The target is pyridoxamine 5-phosphate oxidase.

Target sequence: MASWQEFERQAPALAEVARRLMEGCRGRVLATLRKDGSPRVSGIETIWRDGELWTGSMPRAVKAFDLRRDPRMAIHVASAEPDVEEPSAWEGDVKLAGRAVEVTDPEVLEPFQLPGSDSHLFRIELAKVVWTRIEGDEMGHGRLA

Starting minibinder sequence: MLREYEFKFETPNGFVTLSIIAPDDVDVDATAEEEKEFLLTTPEGKELLSKLKISTEDFDGKKSS

Structure prediction before any mutation:
Amino acid sequence: MASWQEFERQAPALAEVARRLMEGCRGRVLATLRKDGSPRVSGIETIWRDGELWTGSMPRAVKAFDLRRDPRMAIHVASAEPDVEEPSAWEGDVKLAGRAVEVTDPEVLEPFQLPGSDSHLFRIELAKVVWTRIEGDEMGHGRLA
Amino acid sequence: MLREYEFKFETPNGFVTLSIIAPDDVDVDATAEEEKEFLLTTPEGKELLSKLKISTEDFDGKKSS
């Protein structure tokens, strides 16, 4: 598992794209595991703080209990679909797989000012990151034609 | 430690490109094949390729059945 900071040091350009997509996209989807091992999907908000990636959750949110039981998770972020005339302008999508590990230390939680005394905070640990995109170039339109 | 991998799948108007960051013990070839298979075989993947004007036949390099 790698921290966001380790990921950013290893692949700074990809980290910049992943962060930009996650900050700008409305369609962030979190996958967690139910008690019986079946999947759950839900929305997710992400927070960058102190070089780490975090996610918060309202008190008693079902995804928070999923993660307490089994911290394995995945996140899918897709950018807005491109103008049909410029497919290569599509910024792509990003899939992250790893763990969301709950943090309960009051000193760690206090700066986040979460809305409610029983809000949940998780630090994201990464097992892999995949960025899928279309790469055309201006030469591609006439390169072999 | 983490390594960066890149896979390119040629299309008539460019490339579908995957950048994968993973530890050495992750089978990144399998990861890339899973993504390719998703794009070619699922309704969601086919819809994305259609919106990007990429034929599934052209994406896989196939000319005919």

All structures and binding outcomes here come from computation rather than measurement.

If we introduce valine in place of Thr17, in the binder's second strand, should we expect improvement? The starting design has no reliable placement on the target, so this threonine's contacts are unknown.

Result: No, expect no meaningful change. Trading a hydroxyl for a methyl group leaves the placement uncertain, and the starting design remains the running best.

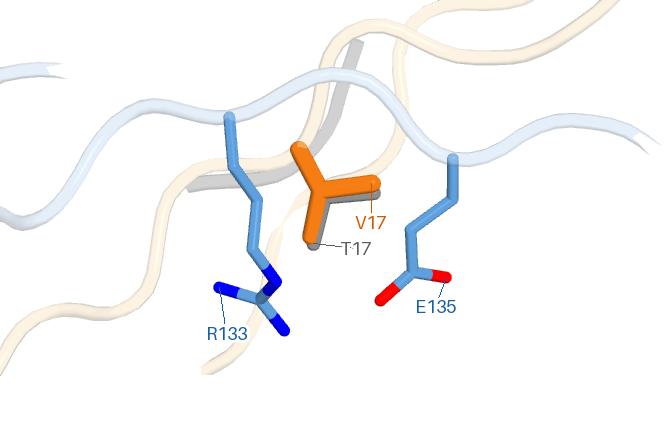
Valine in place of Thr17, with the old side chain gray, the new one orange, and target Arg133 and Glu135 blue. In every panel, a dashed line is a polar contact in that particular model; some don't hold up in repeat predictions, and the text doesn't count them.

Can I order glutamate in place of Leu2, serine in place of Glu4 and arginine in place of Lys53 without worrying about losing predicted binding? Glu4 lies in the binder's first strand and the others in loops, all without known contacts.

Result: No, binding is predicted to drop. Neither design docks convincingly, so contacts cannot explain the decline.

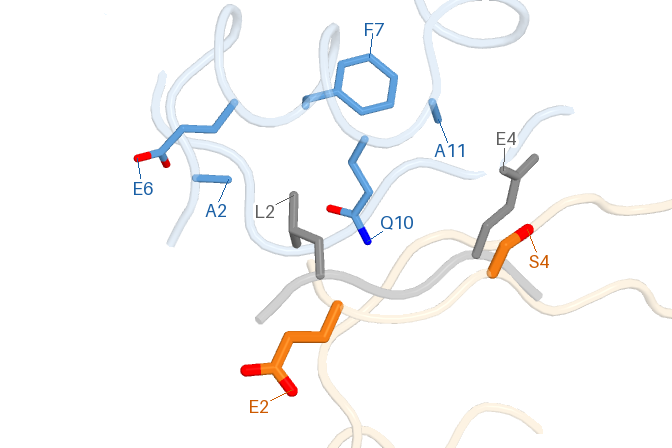
Glutamate in place of Leu2 and serine in place of Glu4, with target Phe7, Gln10 and Ala11.

Does glutamate in place of Pro23 hurt predicted binding? This proline sits in the loop after the binder's second strand, with no established contacts.

Result: No, it is predicted to help, and this variant becomes the running best. The binder now docks in a defined way. Its Glu23 rests against target Met1 and Ala127, hydrogen bonds to the backbone of target Ala2, and pairs backbone to backbone with Ala127. Proline lacks an amide hydrogen and restricts the backbone, so removing it may let the strand pairing extend.

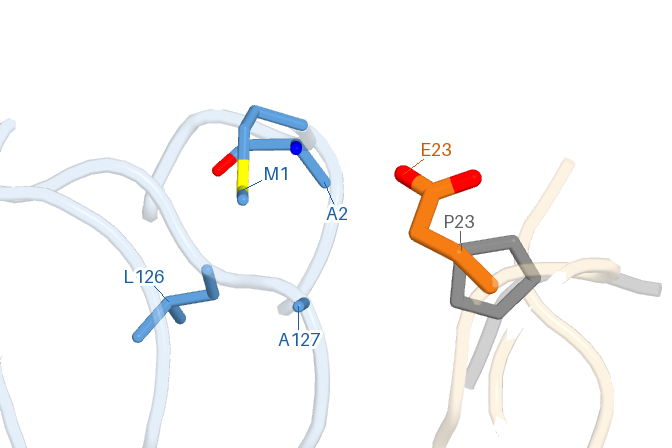
Glutamate in place of Pro23, with target Met1, Ala2 and Ala127.

Is the variant with proline in place of Glu4, methionine in place of Lys8, lysine in place of Glu10 and proline in place of Glu23 a poorer predicted binder than the running best? In the binder's first strand, Glu4 grazes target Gln10 and Ala11, Lys8 forms a salt bridge with target Glu135, and Glu10 has no lasting partner. Binder Glu23 pairs with target Ala127.

Result: Yes, a far poorer binder is predicted, and the defined docking disappears. The prolines may disrupt backbone bonding, and methionine cannot keep the salt bridge, but their effects cannot be separated.

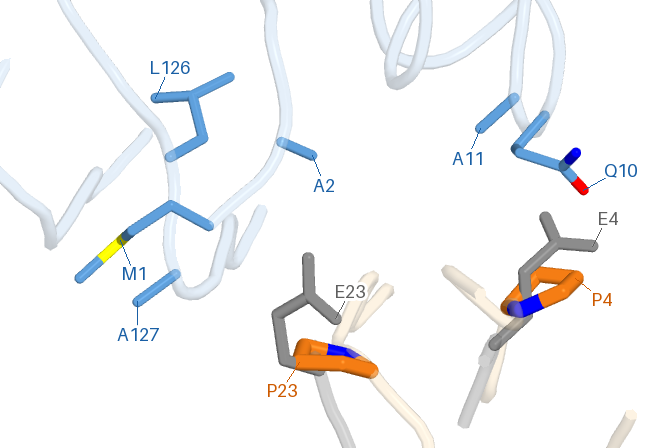
Proline in place of both Glu23 and Glu4, with target Met1, Gln10, Ala11 and Ala127.

In the model, do glutamate in place of Lys8, alanine in place of Val16 and isoleucine in place of Leu48 tighten or loosen the complex? Lys8 pairs with target Glu135, second-strand Val16 touches target Ile134, and second-helix Leu48 lies against target Pro82 and Trp90.

Result: They loosen the modelled complex, leaving no reliable placement. Repulsion from target Glu135 and poorer hydrophobic packing are both plausible causes.

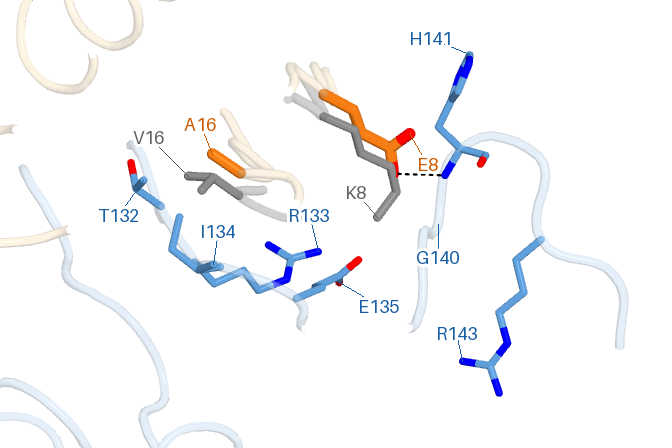
Glutamate in place of Lys8 and alanine in place of Val16, with target Ile134 and Glu135.

If we introduce leucine in place of Thr31, should we expect the binder to improve? This first-helix threonine touches target Lys128 and hydrogen bonds to it.

Result: No, expect a decline, with the docking becoming uncertain. Leucine is bulkier and has no hydroxyl, suggesting that this spot suits a small polar side chain.

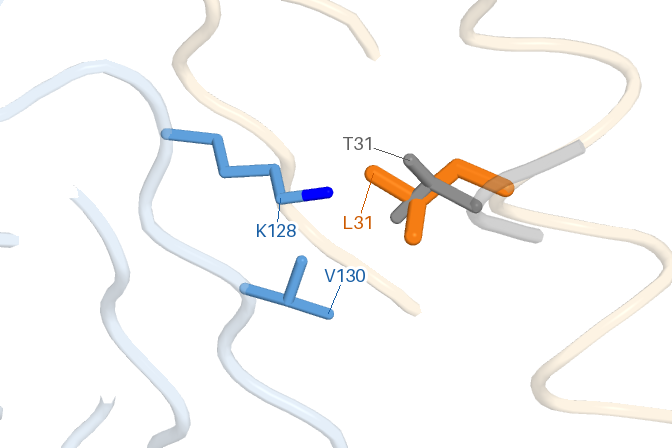
Leucine in place of Thr31, with target Lys128 and Val130.

Can I order asparagine in place of Ile21 without worrying about losing predicted binding? This second-strand isoleucine contacts target Phe7, Ala11 and Leu14, while its backbone pairs with target Val129.

Result: Yes, predicted binding holds about steady, and the running best stays as it is. Asparagine loses target Ala11 but keeps the other contacts. The backbone bond may matter more here than a large hydrophobic side chain.

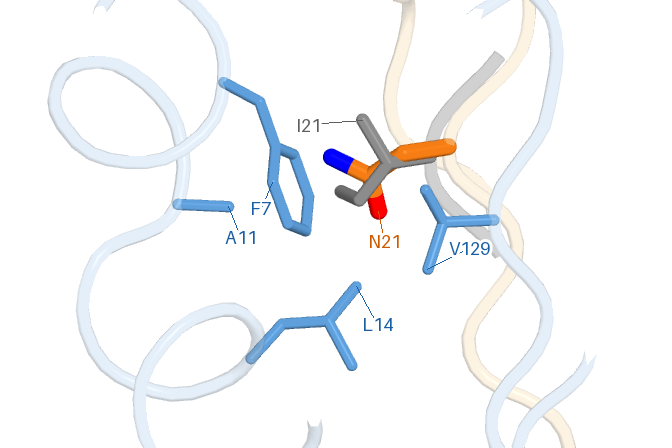
Asparagine in place of Ile21, with target Phe7, Ala11, Leu14 and Val129.

Does proline in place of Ile54 hurt predicted binding? This loop residue makes no persistent contact with the target.

Result: Yes, it hurts binding in the model. The proline brushes target His141, while binder Val16 and Thr17 lose their packing against target Ile134 and Glu135, respectively. A stiffer loop may indirectly disturb the binding strand.

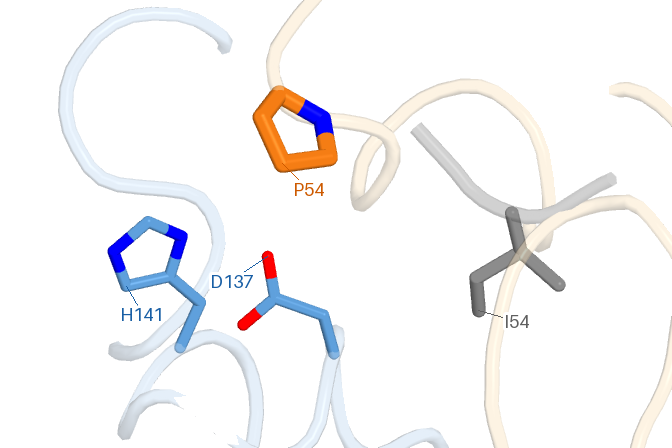
Proline in place of Ile54, with the old binder overlaid on the new pose and target Asp137 and His141 shown.

Is the variant with lysine in place of Asn13, asparagine in place of Ser19, alanine in place of Ile21 and isoleucine in place of Lys51 a poorer predicted binder than the running best? Loop residue Asn13 skims target Gly136 and Asp137. In the second strand, Ser19 bonds to target Trp131 and Arg133, and Ile21 meets target Phe7, Ala11, Leu14 and Val129. Second-helix Lys51 forms a salt bridge with target Glu81 and touches target Val84.

Result: No, it is a better predicted binder, and all four mutations carry forward. Binder Asn19 keeps serine's contacts, Ala21 retains target Phe7 and Val129, Ile51 settles against target Pro82, and Lys13 only grazes target Gly136. Nonpolar packing on Pro82 may help, but no mutation can be credited alone.

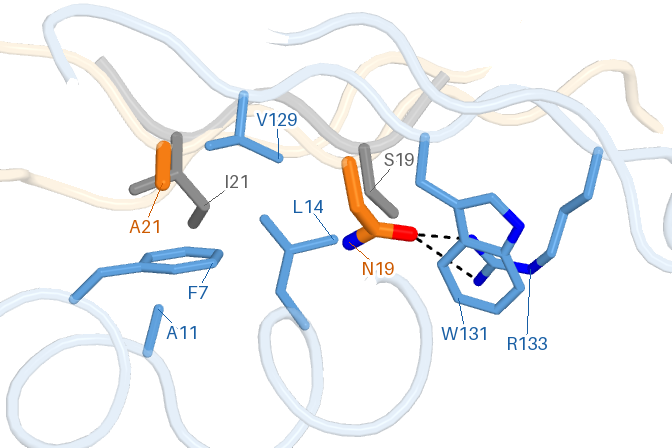
Alanine in place of Ile21 and asparagine in place of Ser19, with target Phe7, Val129, Trp131 and Arg133.

In the model, do lysine in place of Met1, tyrosine in place of Glu4 and glutamine in place of Glu6 tighten or loosen the complex? The binder's terminal Met1 brushes target Gln10. In its first strand, Glu4 touches target Ala11 and Glu6 forms a salt bridge with target Arg133.

Result: They greatly loosen the modelled complex, and no dependable docking remains. Neutral glutamine cannot preserve the salt bridge, and tyrosine may crowd the target, though neither is tested alone.

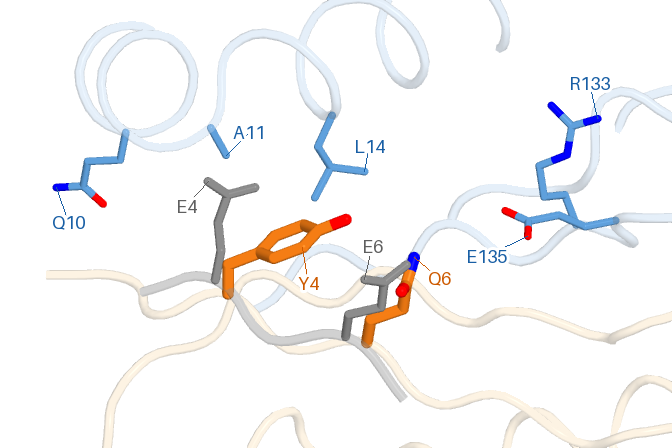
Tyrosine in place of Glu4 and glutamine in place of Glu6, with target Ala11 and Arg133.

If we introduce aspartate in place of Val26, should we expect the binder to improve? This loop valine leans on target Lys128.

Result: No, expect a decline. Aspartate keeps the contact and adds a salt bridge, but binder Thr31 stops packing against that lysine. The new charge pair may not repay the cost of shedding water and rearranging its neighbors.

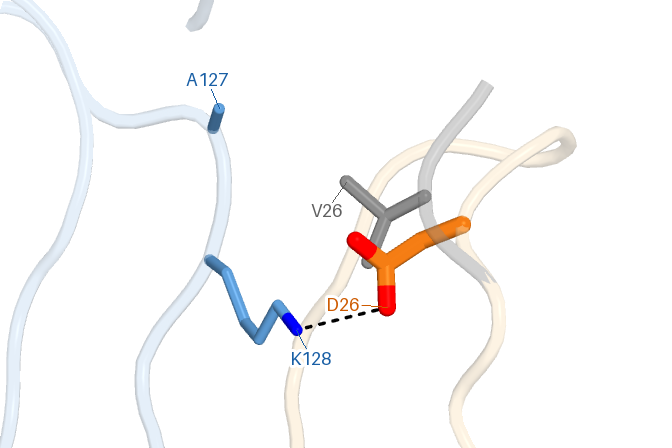
Aspartate in place of Val26, with target Ala127 and Lys128.

Can I order aspartate in place of Asn19, leucine in place of Ile20, leucine in place of Glu23 and methionine in place of Val26 without worrying about losing predicted binding? Along the second strand and following loop, Asn19 engages target Trp131 and Arg133, Ile20 target Val130, Glu23 target Met1 and Ala127, and Val26 target Lys128.

Result: No, predicted binding drops sharply, and the binder has no clear placement. Reshaping so much of this stretch may spoil strand pairing, but the responsible mutation is unknown.

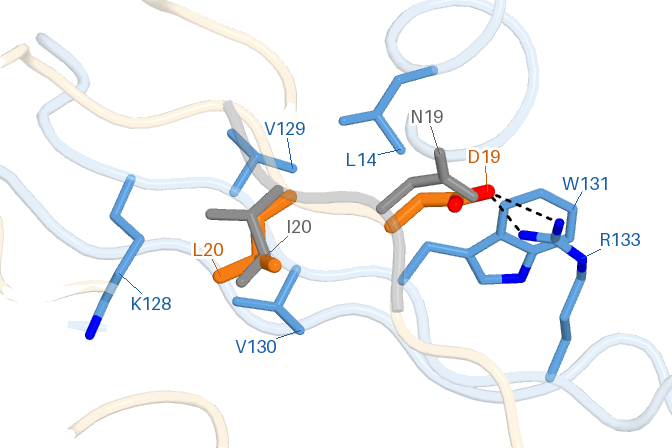
Aspartate in place of Asn19 and leucine in place of Ile20, with target Val130, Trp131 and Arg133.

Do valine in place of Thr17, lysine in place of Glu44 and lysine in place of Glu47 hurt predicted binding? Thr17 pairs its backbone with target Arg133 and hydrogen bonds to target Glu135. In the second helix, Glu44 has no regular partner and Glu47 sits near the like-charged target Glu81.

Result: No, they are predicted to help greatly, and this variant becomes the running best. Binder Lys44 forms a salt bridge with target Asp93, bonds to the backbone of target Ser79, and lies against target Glu81, Pro82 and Trp90. Binder Lys47 forms a salt bridge with target Glu81 and bonds to the backbone of Pro82. Binder Val17 keeps the strand pairing but loses the hydrogen bond to target Glu135, while binder Phe38 and Leu39 gain packing.

Matching the target's acidic patch probably explains the gain. Valine alone made little difference earlier, but that design had no settled docking, so it may contribute here.

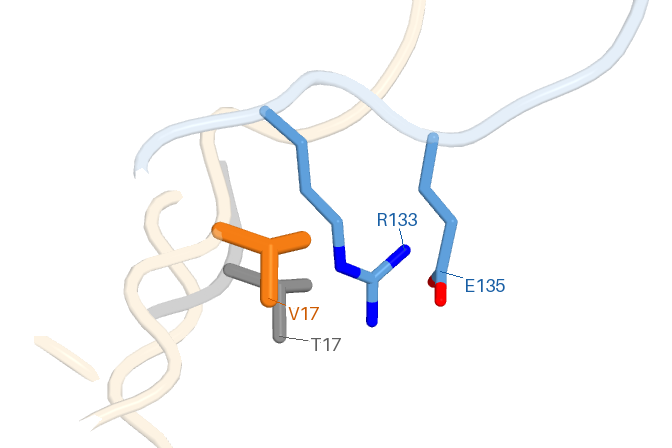
Valine in place of Thr17, with target Arg133 and Glu135.

Is the variant with arginine in place of Lys8, asparagine in place of Phe38, isoleucine in place of Lys44 and tyrosine in place of Lys47 a poorer predicted binder than the running best? The lysines form salt bridges with target Glu135, Asp93 and Glu81, respectively, and first-helix Phe38 rests on target His76 and Lys95.

Result: Yes, a poorer binder is predicted. Binder Arg8 keeps its salt bridge, but Asn38 scarcely reaches target Lys95. Binder Ile44 finds nonpolar contacts, including target Pro82 and Ile134, and Tyr47 touches target Val84. This packing apparently cannot replace the lost charge pairs and phenylalanine contacts.

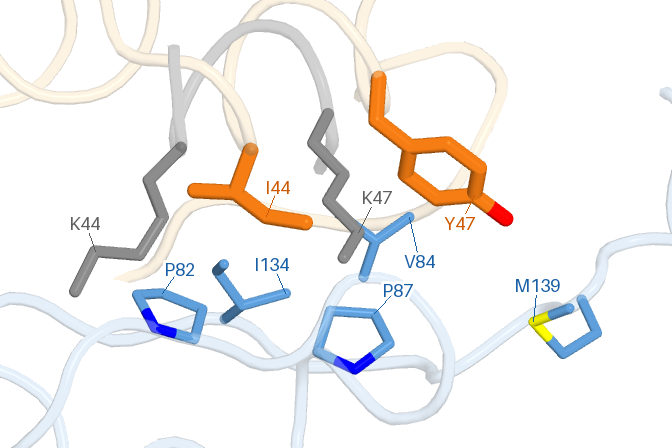
Isoleucine in place of Lys44 and tyrosine in place of Lys47, with the old binder overlaid on the new pose and target Pro82, Val84 and Ile134 shown.

In the model, does isoleucine in place of Phe9 tighten or loosen the complex? This first-strand residue has no consistent target contact.

Result: It loosens the modelled complex. Isoleucine has no consistent contact either, so the interface offers no explanation. Phenylalanine may support the binder's own fold.

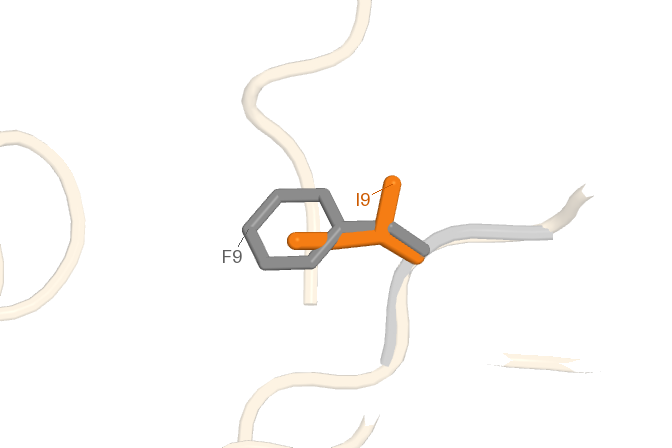
Isoleucine in place of Phe9, with no target residue close enough to draw.

If we introduce aspartate in place of Pro12, isoleucine in place of Val17, asparagine in place of Ile20 and methionine in place of Leu39, should we expect improvement? Loop residue Pro12 has no stable partner, Val17 contacts target Arg133 and Glu135, Ile20 target Val130, and first-helix Leu39 target Thr132.

Result: No, expect a large decline, with no trustworthy docking. Polar asparagine facing target Val130 is one suspect, though any of the mutations could contribute.

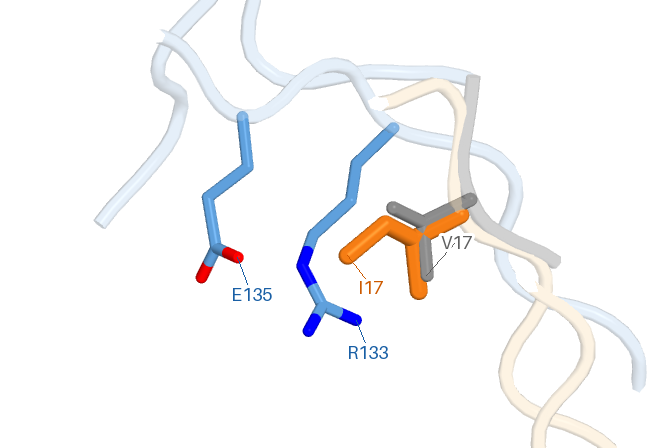
Isoleucine in place of Val17, with target Arg133 and Glu135.

Can I order serine in place of Leu2, asparagine in place of Gly14 and histidine in place of Leu18 without worrying about losing predicted binding? Leu2 nestles against target Ala2, Phe7 and Ala127, and its backbone bonds to target Gln10. In the second strand, Gly14 grazes target Glu135 and Leu144, and Leu18 touches target Thr132.

Result: No, predicted binding falls steeply. Binder Asn14 gains hydrogen bonds to the backbone of target Gly136 and Asp137, and His18 gains one to target Thr132. However, binder Ser2 merely brushes target Gln10, and binder Glu35 and Leu39 lose hold of Thr132. The new polar bonds seem not to compensate for the lost packing.

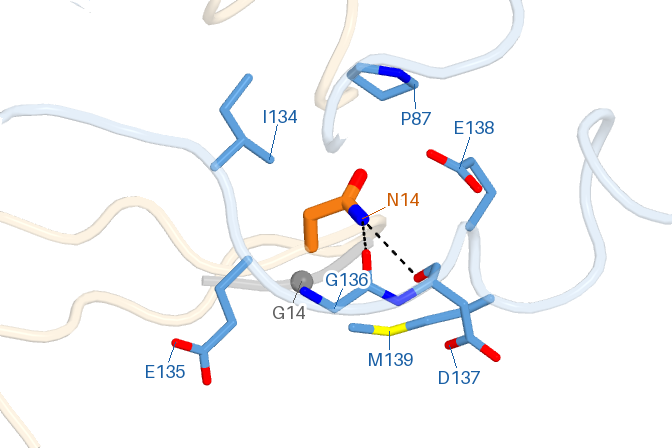
Asparagine in place of Gly14, with target Ile134, Gly136 and Asp137.

The best design overall carries Lys13, Val17, Asn19, Ala21, Glu23, Lys44, Lys47 and Ile51. It has a confidently modelled interface and is predicted to bind far better than the start.

Final sequence: MLREYEFKFETPKGFVVLNIAAEDDVDVDATAEEEKEFLLTTPKGKKLLSILKISTEDFDGKKSS

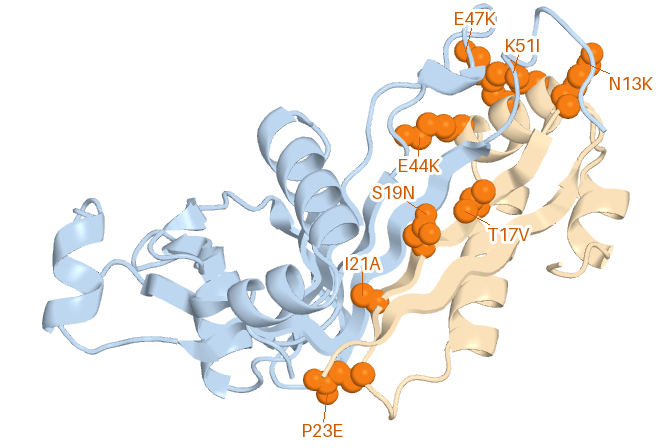
The whole final complex, with the target pale blue, the binder pale orange and side chains that differ from the start as orange spheres.

The predictions favor a binder that pairs with the target's strand, joining the backbones of binder positions 15, 17, 19, 21 and 23 to target Glu135, Arg133, Trp131, Val129 and Ala127. Position 21 tolerates varied side chains, while position 23 fares better with glutamate than proline. Nonpolar packing comes from binder Leu2 on target Phe7, Ile20 on target Val130, Leu18 and Leu39 on target Thr132, Phe38 on target His76, and Leu48 and Ile51 on target Pro82.

They also favor complementary charges: binder lysines at 8, 44 and 47 facing target Glu135, Asp93 and Glu81, and glutamates at 6 and 35 facing target Arg133 and Lys95. Many of these preferences rest on contacts or grouped mutations. Single mutations argue more directly against leucine in place of Thr31 or aspartate in place of Val26 beside target Lys128, and against isoleucine in place of Phe9 or proline in place of Ile54, even though those last two residues make no lasting target contact.